Nanobody changes against a Clostridium ImmA/IrrE family metallo-endopeptidase

The starting design was a nanobody that lay with its CDR3 loop and part of its framework against a lysine-rich face of the target, an ImmA/IrrE family metallo-endopeptidase from Clostridium (possibly one domain of it).

Target: MILKDPVIKKLIKLANKKNMKVKLVDFKAHRGLLKGNRIGIDSKLNIDDLRYTLAHELAHAYLHIDKGDTIRSELHEEYEEQANRTANLIIDLLSLDNNTIDL

Starting design: DVQLVESGGGLVQPGGSLRLSCAASGDTSRIFSMGWYRQAPGKQRELVATITRKGTTEYADSVKGRFTISRDNAKNTVYLQMNSLRPEDTAVYYCNADETDSEGYFDFYWGQGTLVTVSS

Predicted starting complex, target first:
């Protein structure tokens, strides 16, 4: 089951620490959706897509919470690119944290 | 909140056995699955075994036939019996518990880990 993935579990725990909640939803037209402090992720995603989609929604919650409806904004593409780059950073960090150099 | 306490780690020779225990305390009523993960130095944390409240088990391929997960519902405790241990089983073993709230939202709990060293 995809919830056994340690990276997904870390992402959900990070969301919970920021007072956000995550569940799996059988969406028709979305891969993920952020509404208020609630994140829904499409239950049909494979592990890699779930990791990315969740990280993407977390990036929106962190970077764009005060921007209103980013989907309909004329800056929408810019907001999505910011979220995409941030999501990639989050995934890279979580994939490397178990290889932390002895410091 | 749920707290997880692991025990049973230690140093053992190749071919030996260890039994890990993980006791859950706190509000365990919404836990639907518990399990063991491990993390060797320089590697990603990986699934070892899980068991659901109904007793359904799952194992990583690398441990099938050697490790057995079980649970004692009365004690809210999960065990990992590790037989035929190999040096590559050396890792910190983490207990994990999965829960949902009444609306289906997830949370996960981890223990602090217990070290298993398999060495001559």
């Amino acid at each position: 089951m995809i919830l056994k993935d340690p990276v997904i579990k870390k992402l959900i725990k990070l969301a919970n620490k920021k007072n956000m909640k995550v569940k799996l939803v059988d969406f028709k037209a979305h891969r993920g959706l952020l509404k208020g402090n609630r994140i829904g992720i499409d239950s049909k995603l494979n592990i890699d897509d779930l990791r990315y989609t969740l990280a993407h929604e977390l990036a929106h919650a962190y970077l764009h919470i005060d921007k209103g409806d980013t989907i309909r904004s004329e800056l929408h593409e810019e907001y999505e690119e910011q979220a995409n780059r941030t999501a990639n950073l989050i995934i890279d960090l979580l994939s490397l944290d178990n290889n932390t150099i002895d410091l | 909140d749920v707290q997880l306490v692991e025990s049973g780690g230690g140093l053992v020779q190749p071919g030996g056995s260890l039994r890990l225990s993980c006791a859950a305390s706190g509000d365990t009523s919404r836990i639907f699955s518990m399990g063991w993960y491990r993390q060797a130095p320089g590697k990603q944390r990986e699934l070892v075994a899980t068991i659901t409240r109904k007793g359904t088990t799952e194992y990583a391929d690398s441990v099938k036939g050697r490790f057995t997960i079980s649970r004692d519902n009365a004690k809210n405790t999960v065990y990992l019996q590790m037989n035929s241990l190999r040096p590559e089983d050396t890792a910190v073993y983490y207990c994990n518990a999965d829960e949902t709230d009444s609306e289906g939202y997830f949370d996960f709990y981890w223990g602090q880990g217990t070290l298993v060293t398999v060495s001559s």

Numbering runs sequentially along each chain, without an antibody scheme. Every structure here was computed, and every statement about binding comes from a prediction rather than a measurement.

The nanobody's CDR3 spanned the target's helix at Lys9 to Asn16 and its strand at Lys21 to Leu24. Framework Tyr37, Arg45 and Leu47 sat against target Lys4 and Pro6. Each step altered the parent, the best design up to then. Below, changed residues belong to the nanobody and their contact partners to the target.

Step 1 changed Glu103 to Ala and Tyr105 to Trp. Glu103 had grazed Lys23 and Arg38, while Tyr105 lay against Lys21, Val22, Lys23 and Arg38. The pair was predicted to worsen binding greatly. No reliable pose emerged; the larger ring may have fitted poorly, or the acid may have been missed.

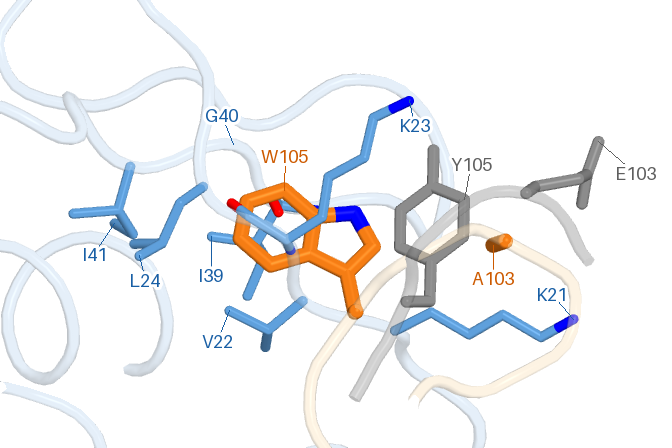
Tyr105 to Trp and Glu103 to Ala on the parent's pose near target Lys21 to Leu24, with old side chains gray, new ones orange and target residues blue. Throughout, dashed lines are the polar contacts of just the one model drawn; the discussion ignores those that don't recur across predictions.

Step 2 changed Asn96, which hydrogen-bonded to Lys9, to Ser, and Phe108, which rested on Lys9 and Ile12, to Tyr. Modelled binding was far weaker than the parent's. The variant could not be placed confidently. Serine may have been too short to reach Lys9.

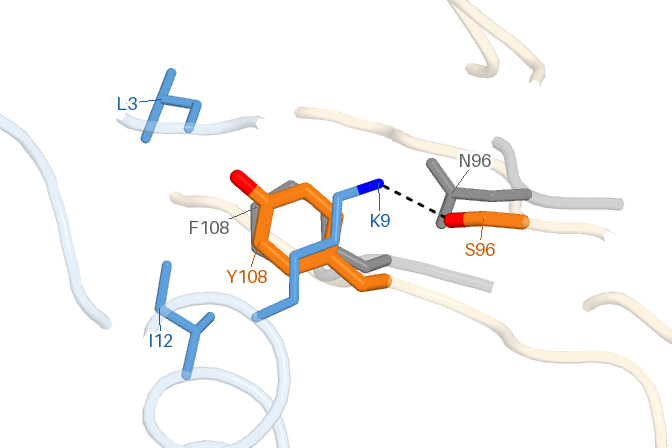
Phe108 to Tyr and Asn96 to Ser beside target Leu3, Lys9 and Ile12.

Step 3 changed the strand-facing Tyr105 to Phe and Asp107 to Ser. Asp107 had a salt bridge to Lys13 and a hydrogen bond to Asn16. Predicted affinity fell. The pose was uncertain, but losing the charge pair is a plausible cause.

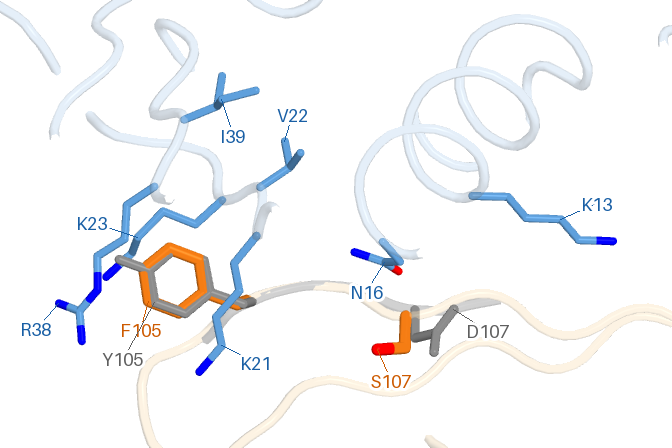
Tyr105 to Phe and Asp107 to Ser near target Lys13, Asn16 and Lys21 to Lys23.

Step 4 changed Glu58 in CDR2, salt-bridged to Lys4, to Asp, and Phe106, which contacted Leu3, Ile12, Lys23 and Leu24, to Leu. Binding was predicted to improve, and this became the parent. Asp58 kept the salt bridge. Leu106 touched only Leu3 and Ile12 but retained the backbone hydrogen bonds to Asn16 and Val22. A smaller hydrophobic side chain may sit more easily between helix and strand, though neither change was tested alone.

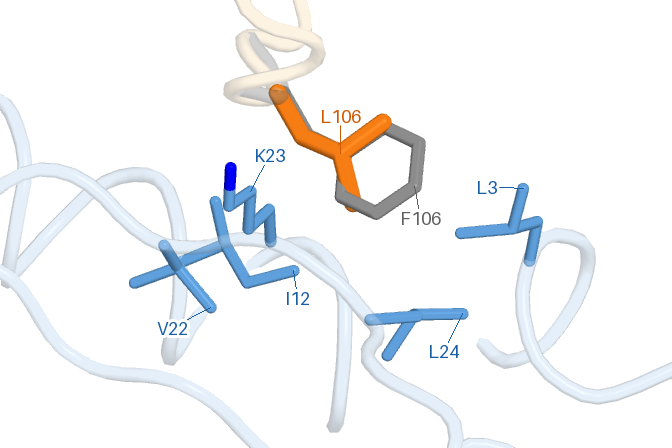
Phe106 to Leu among target Leu3, Ile12 and Val22 to Leu24.

Step 5 changed Leu106 to Ser and Asp107 to Ser, at the contacts with Leu3, Ile12, Lys13 and Asn16. Computed binding came out far below the parent's. No dependable pose was found, probably because a hydrophobic anchor and a salt bridge went together.

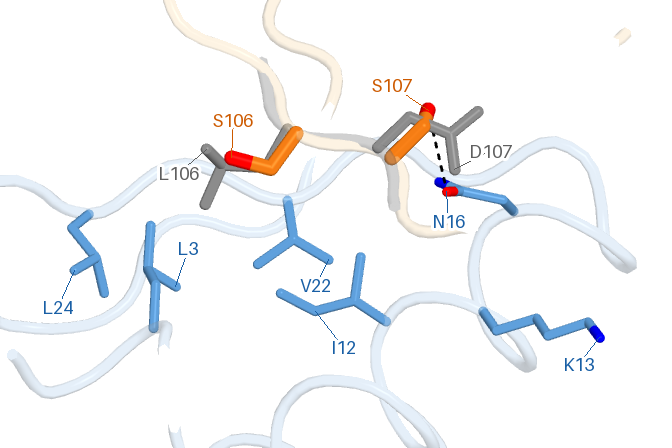
Leu106 to Ser and Asp107 to Ser beside target Ile12, Lys13 and Asn16.

Step 6 changed Asp98, salt-bridged to Lys9, to Glu, and Glu103, whose backbone bonded to Lys23, to Asn. Some predicted affinity was lost. Both interactions survived and Glu98 also reached Ile2, while the nanobody's Phe108 replaced Leu106 against Leu3. These contacts do not explain the decline.

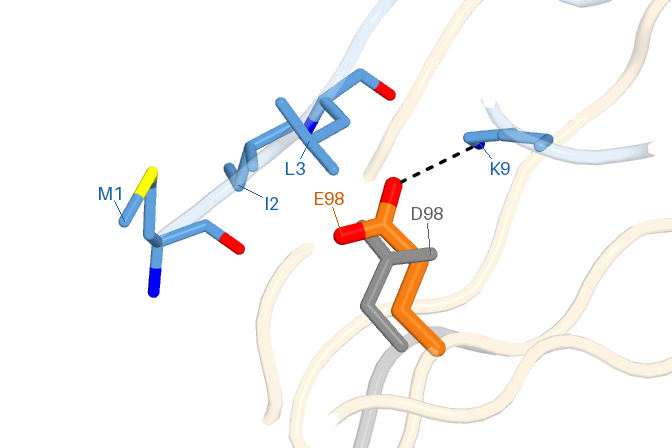
Asp98 to Glu near target Ile2, Leu3 and Lys9.

Step 7 changed Asp58, the partner of Lys4, to Ser, and Tyr109, which brushed Lys13, to Asn. Predicted binding stayed about level, and the parent was kept. Ser58 hydrogen-bonded to Lys4 and Asn109 to Lys13, while Phe108 lost its backbone bond to Lys13. Gains and losses may have cancelled.

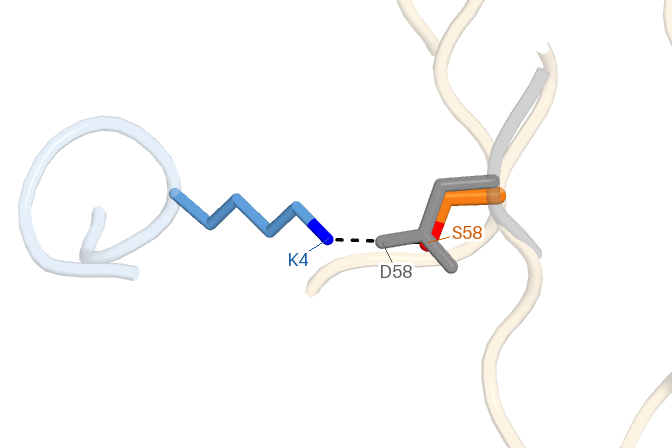
Asp58 to Ser beside target Lys4.

Step 8 changed Thr56 to Ser in CDR2 and Thr100 to Lys in CDR3. Neither threonine had a lasting contact with the target. Modelled binding was stronger, so both changes were carried forward. The new residues made no lasting contact either, and Leu106 drew away from Leu3, so the contacts leave this gain unexplained.

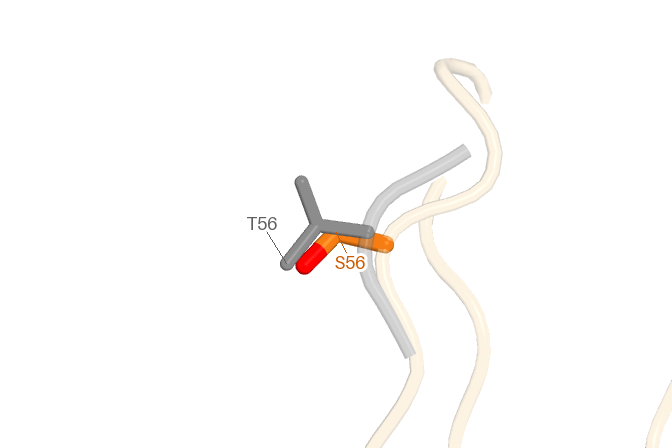
Thr56 to Ser, with no target residue close enough to draw.

Step 9 changed Phe108 to Tyr and Tyr109 to Asp. Phe108 now covered Leu3, Lys9 and Ile12, and Tyr109 skimmed Lys13. Predicted affinity was neither gained nor lost, and the parent stayed. Tyr108 kept the packing but lost the backbone bond to Lys13, which Asp109's new salt bridge to that lysine may have offset. Since tyrosine was tolerated here, Ser96 became the likelier cause in step 2.

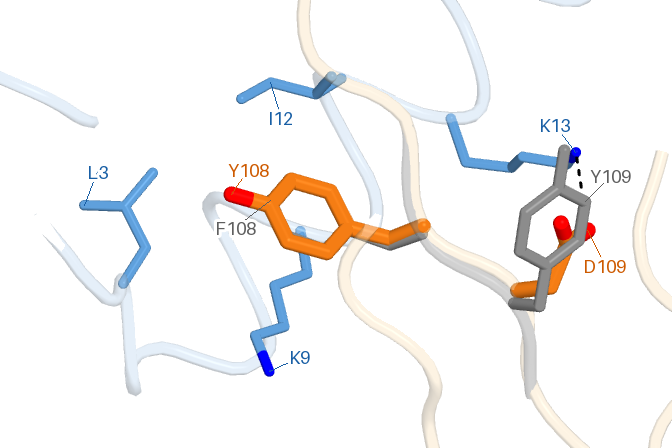
Phe108 to Tyr and Tyr109 to Asp near target Leu3, Lys9, Ile12 and Lys13.

Step 10 changed Asp58 to Met at Lys4, and Tyr105 to Thr over the strand and Arg38. Binding was predicted to suffer badly. The pose was unresolved. Position 58 had already tolerated losing its charge, which points toward the missing ring.

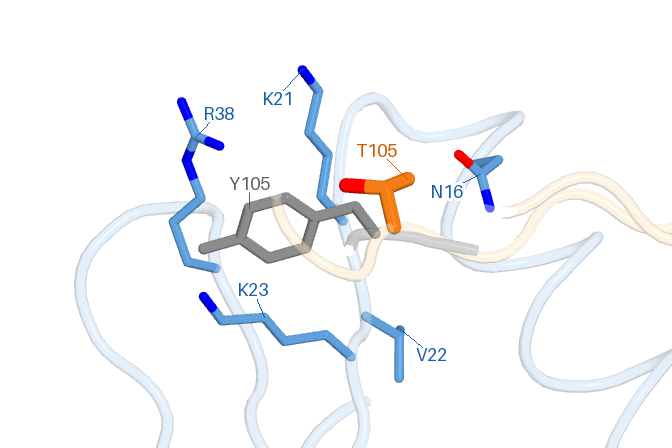
Tyr105 to Thr on the parent's pose near target Lys21 to Lys23 and Arg38.

Step 11 changed Gly104, lightly touching Val22 and Lys23, to Phe, and Asp107, bonded to Lys13 and Asn16, to Ile. Computed binding was much weaker than the parent's. Both new side chains only grazed the target, and the backbone bonds from Leu106 to Asn16 and Phe108 to Lys13 disappeared. The loop seems to have lost its polar hold on the helix.

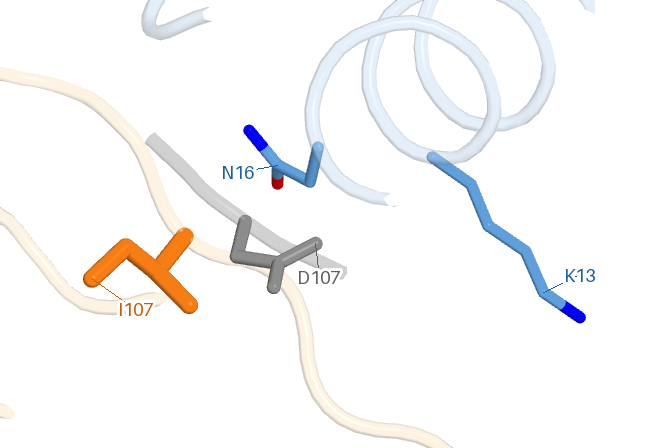
Asp107 to Ile beside target Lys13 and Asn16.

Step 12 changed Asp98 to His and Tyr105 to Ser, at the Lys9 salt bridge and the strand contact. Predicted affinity dropped sharply. The nanobody took a different pose, with His98 at Tyr62 and Leu93 and Ser105 at Lys13, suggesting that the remaining contacts could not hold the original one.

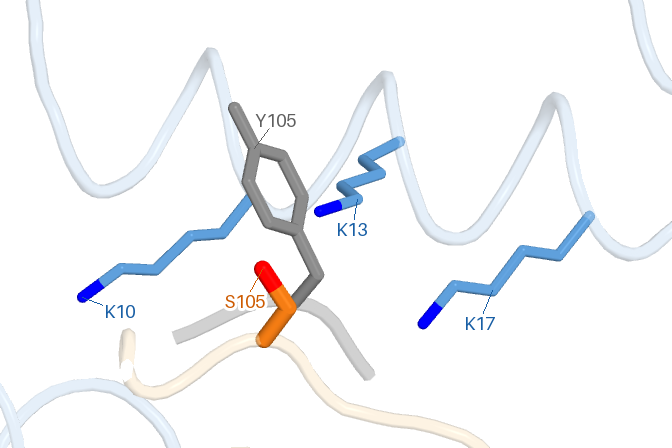
Tyr105 to Ser, with the parent laid onto the new pose, near target Lys10, Lys13 and Lys17.

Step 13 changed Thr50 in CDR2, which had no regular partner, to Asp, and Leu106, resting on Ile12, to Lys. Binding was predicted to be far worse. The pose shifted, and neither new residue held a contact. A positive charge probably suits a hydrophobic site ringed by lysines poorly.

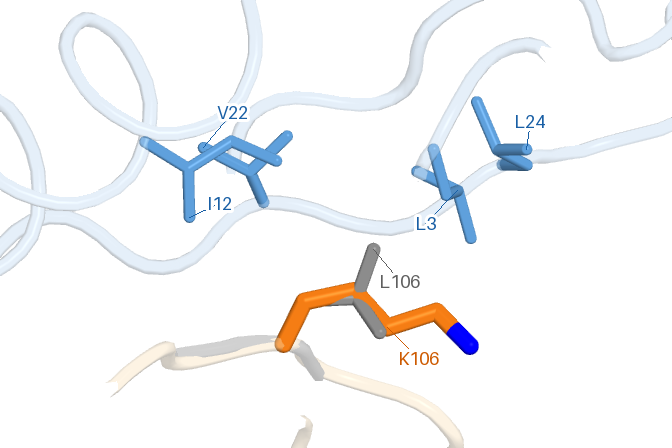
Leu106 to Lys near target Leu3, Ile12, Val22 and Leu24.

Step 14 changed Phe32 in CDR1, without a stable contact, to Leu, and Tyr105, lying along the strand, to Gly. Modelled binding fell far below the parent's. Leu32 stayed clear, and Gly105 scarcely met Val22 and Lys23. The nanobody's Asp101 and Glu103 gained salt bridges to Lys21, but these apparently could not replace the ring's packing.

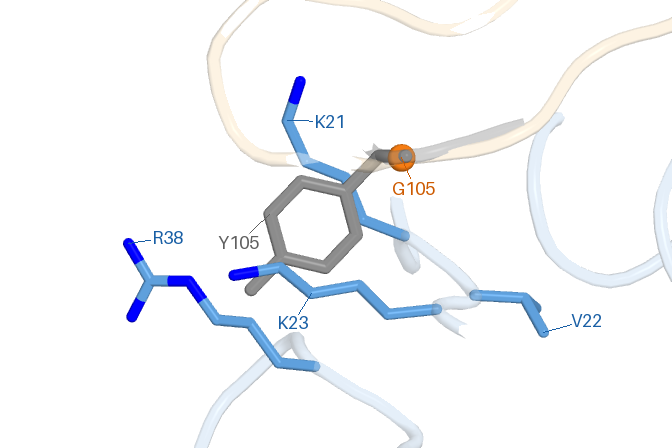
Tyr105 to Gly beside target Lys21 to Lys23 and Arg38.

Step 15 changed Asp98, paired with Lys9, to Glu, and Leu106, against Ile12, to Asp. Much predicted affinity was lost. No trustworthy pose resulted. Burying an acid at a hydrophobic site is costly, although Glu98 had also been part of the decline in step 6.

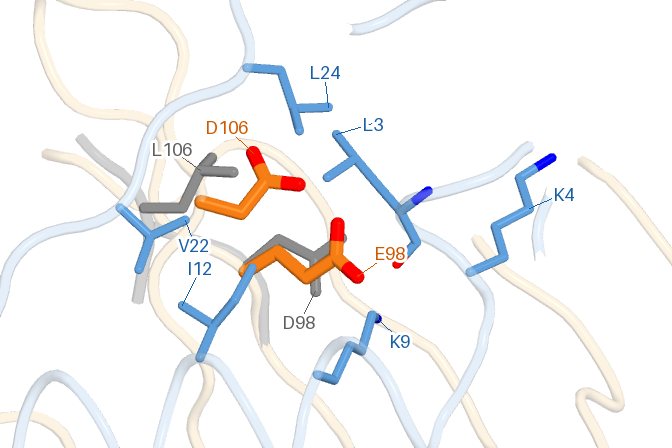
Leu106 to Asp and Asp98 to Glu on the parent's pose near target Lys9, Ile12 and Leu24.

Step 16 changed Gly104, at the edge of Val22 and Lys23, to Lys, and Phe108, over Leu3, Lys9 and Ile12, to Gln. Binding was predicted to weaken severely. The model gave no clear placement. Either the lost ring or a new positive charge near Lys23 could account for this.

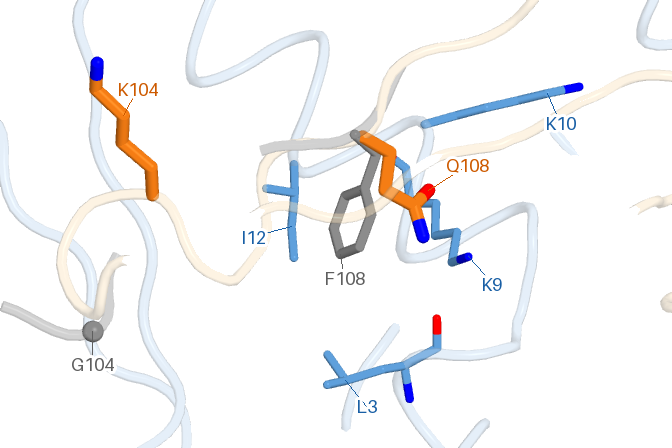
Phe108 to Gln and Gly104 to Lys on the parent's pose near target Leu3, Lys9 and Ile12.

Step 17 changed Asn96 to His and Phe108 to Tyr, both of which had touched Lys9. Computed binding was far weaker than the parent's. His96 still bonded to Lys9, but Tyr108 moved off Leu3 and Ile12, and framework Tyr37 lost its packing on Lys4, Pro6 and Lys9. Given step 9, the bulkier histidine may have displaced its neighbours.

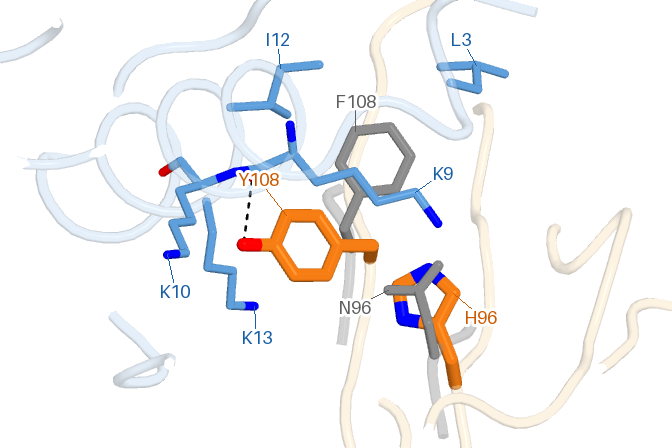
Phe108 to Tyr and Asn96 to His near target Lys9, Lys10, Ile12 and Lys13.

Step 18 changed Leu106 to Gly and Phe108 to Trp, the two residues covering Ile12. Predicted affinity fell steeply. With no credible pose, one can only infer that glycine left a gap or tryptophan crowded the helix.

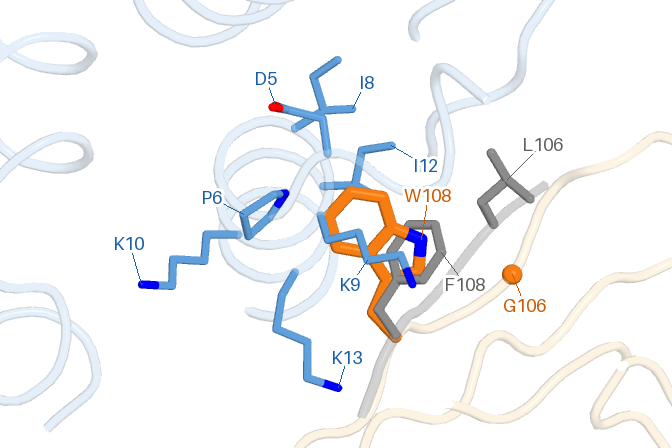
Phe108 to Trp and Leu106 to Gly on the parent's pose near target Pro6, Lys9, Ile12 and Lys13.

Step 19 changed Asp58, paired with Lys4, to Gln, and Leu106, on Ile12, to Gln. The pair was predicted to worsen binding greatly. The pose was again uncertain. As serine had been tolerated at 58, the polar side chain at 106 was the likelier cause.

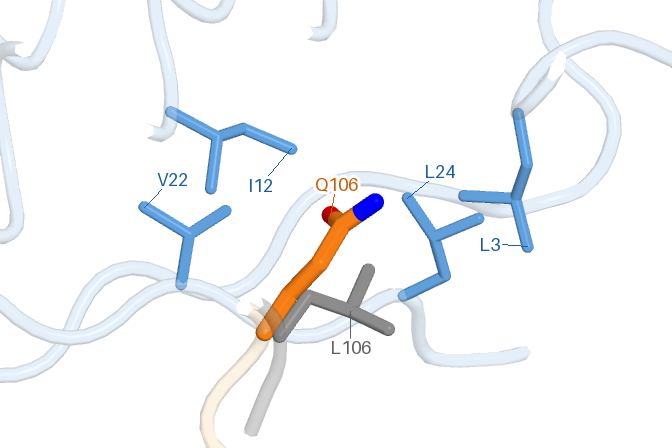
Leu106 to Gln on the parent's pose near target Leu3, Ile12, Val22 and Leu24.

The best design came from step 8 and carried Ser56, Asp58, Lys100 and Leu106. It was predicted to bind far better than the start, with moderate confidence in the modelled interface.

Final design: DVQLVESGGGLVQPGGSLRLSCAASGDTSRIFSMGWYRQAPGKQRELVATITRKGSTDYADSVKGRFTISRDNAKNTVYLQMNSLRPEDTAVYYCNADEKDSEGYLDFYWGQGTLVTVSS

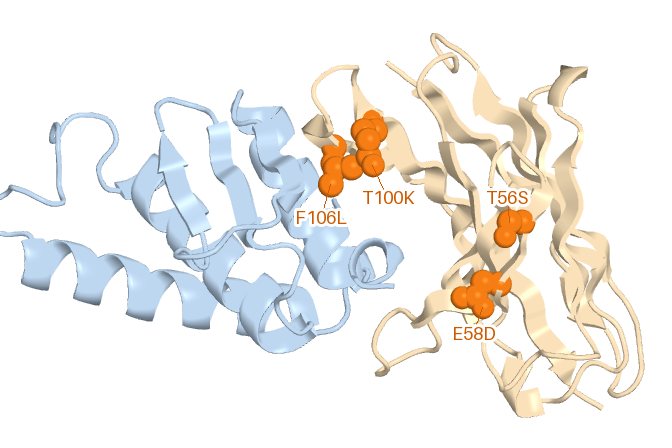
The final complex, with the target pale blue, the nanobody pale orange and side chains differing from the start as orange spheres.

Although changes always came in pairs, the predictions favored a consistent CDR3 pattern. It had Tyr105 over target Lys21 to Lys23 and Arg38, a hydrophobic Leu106 on Ile12 with backbone bonds to Asn16 and Val22, and Phe or Tyr at 108 against Leu3, Lys9 and Ile12. They also favored short polar partners for the target's lysines: Asn96 and Asp98 for Lys9, Asp107 for Lys13, and Asp or Ser at 58 for Lys4, beside framework Tyr37. Position 109 accepted polar replacements. The predictions argued against replacing Tyr105, putting glycine or a polar or charged residue at 106, removing the acid at 107, altering Asn96 or Asp98, and enlarging Gly104.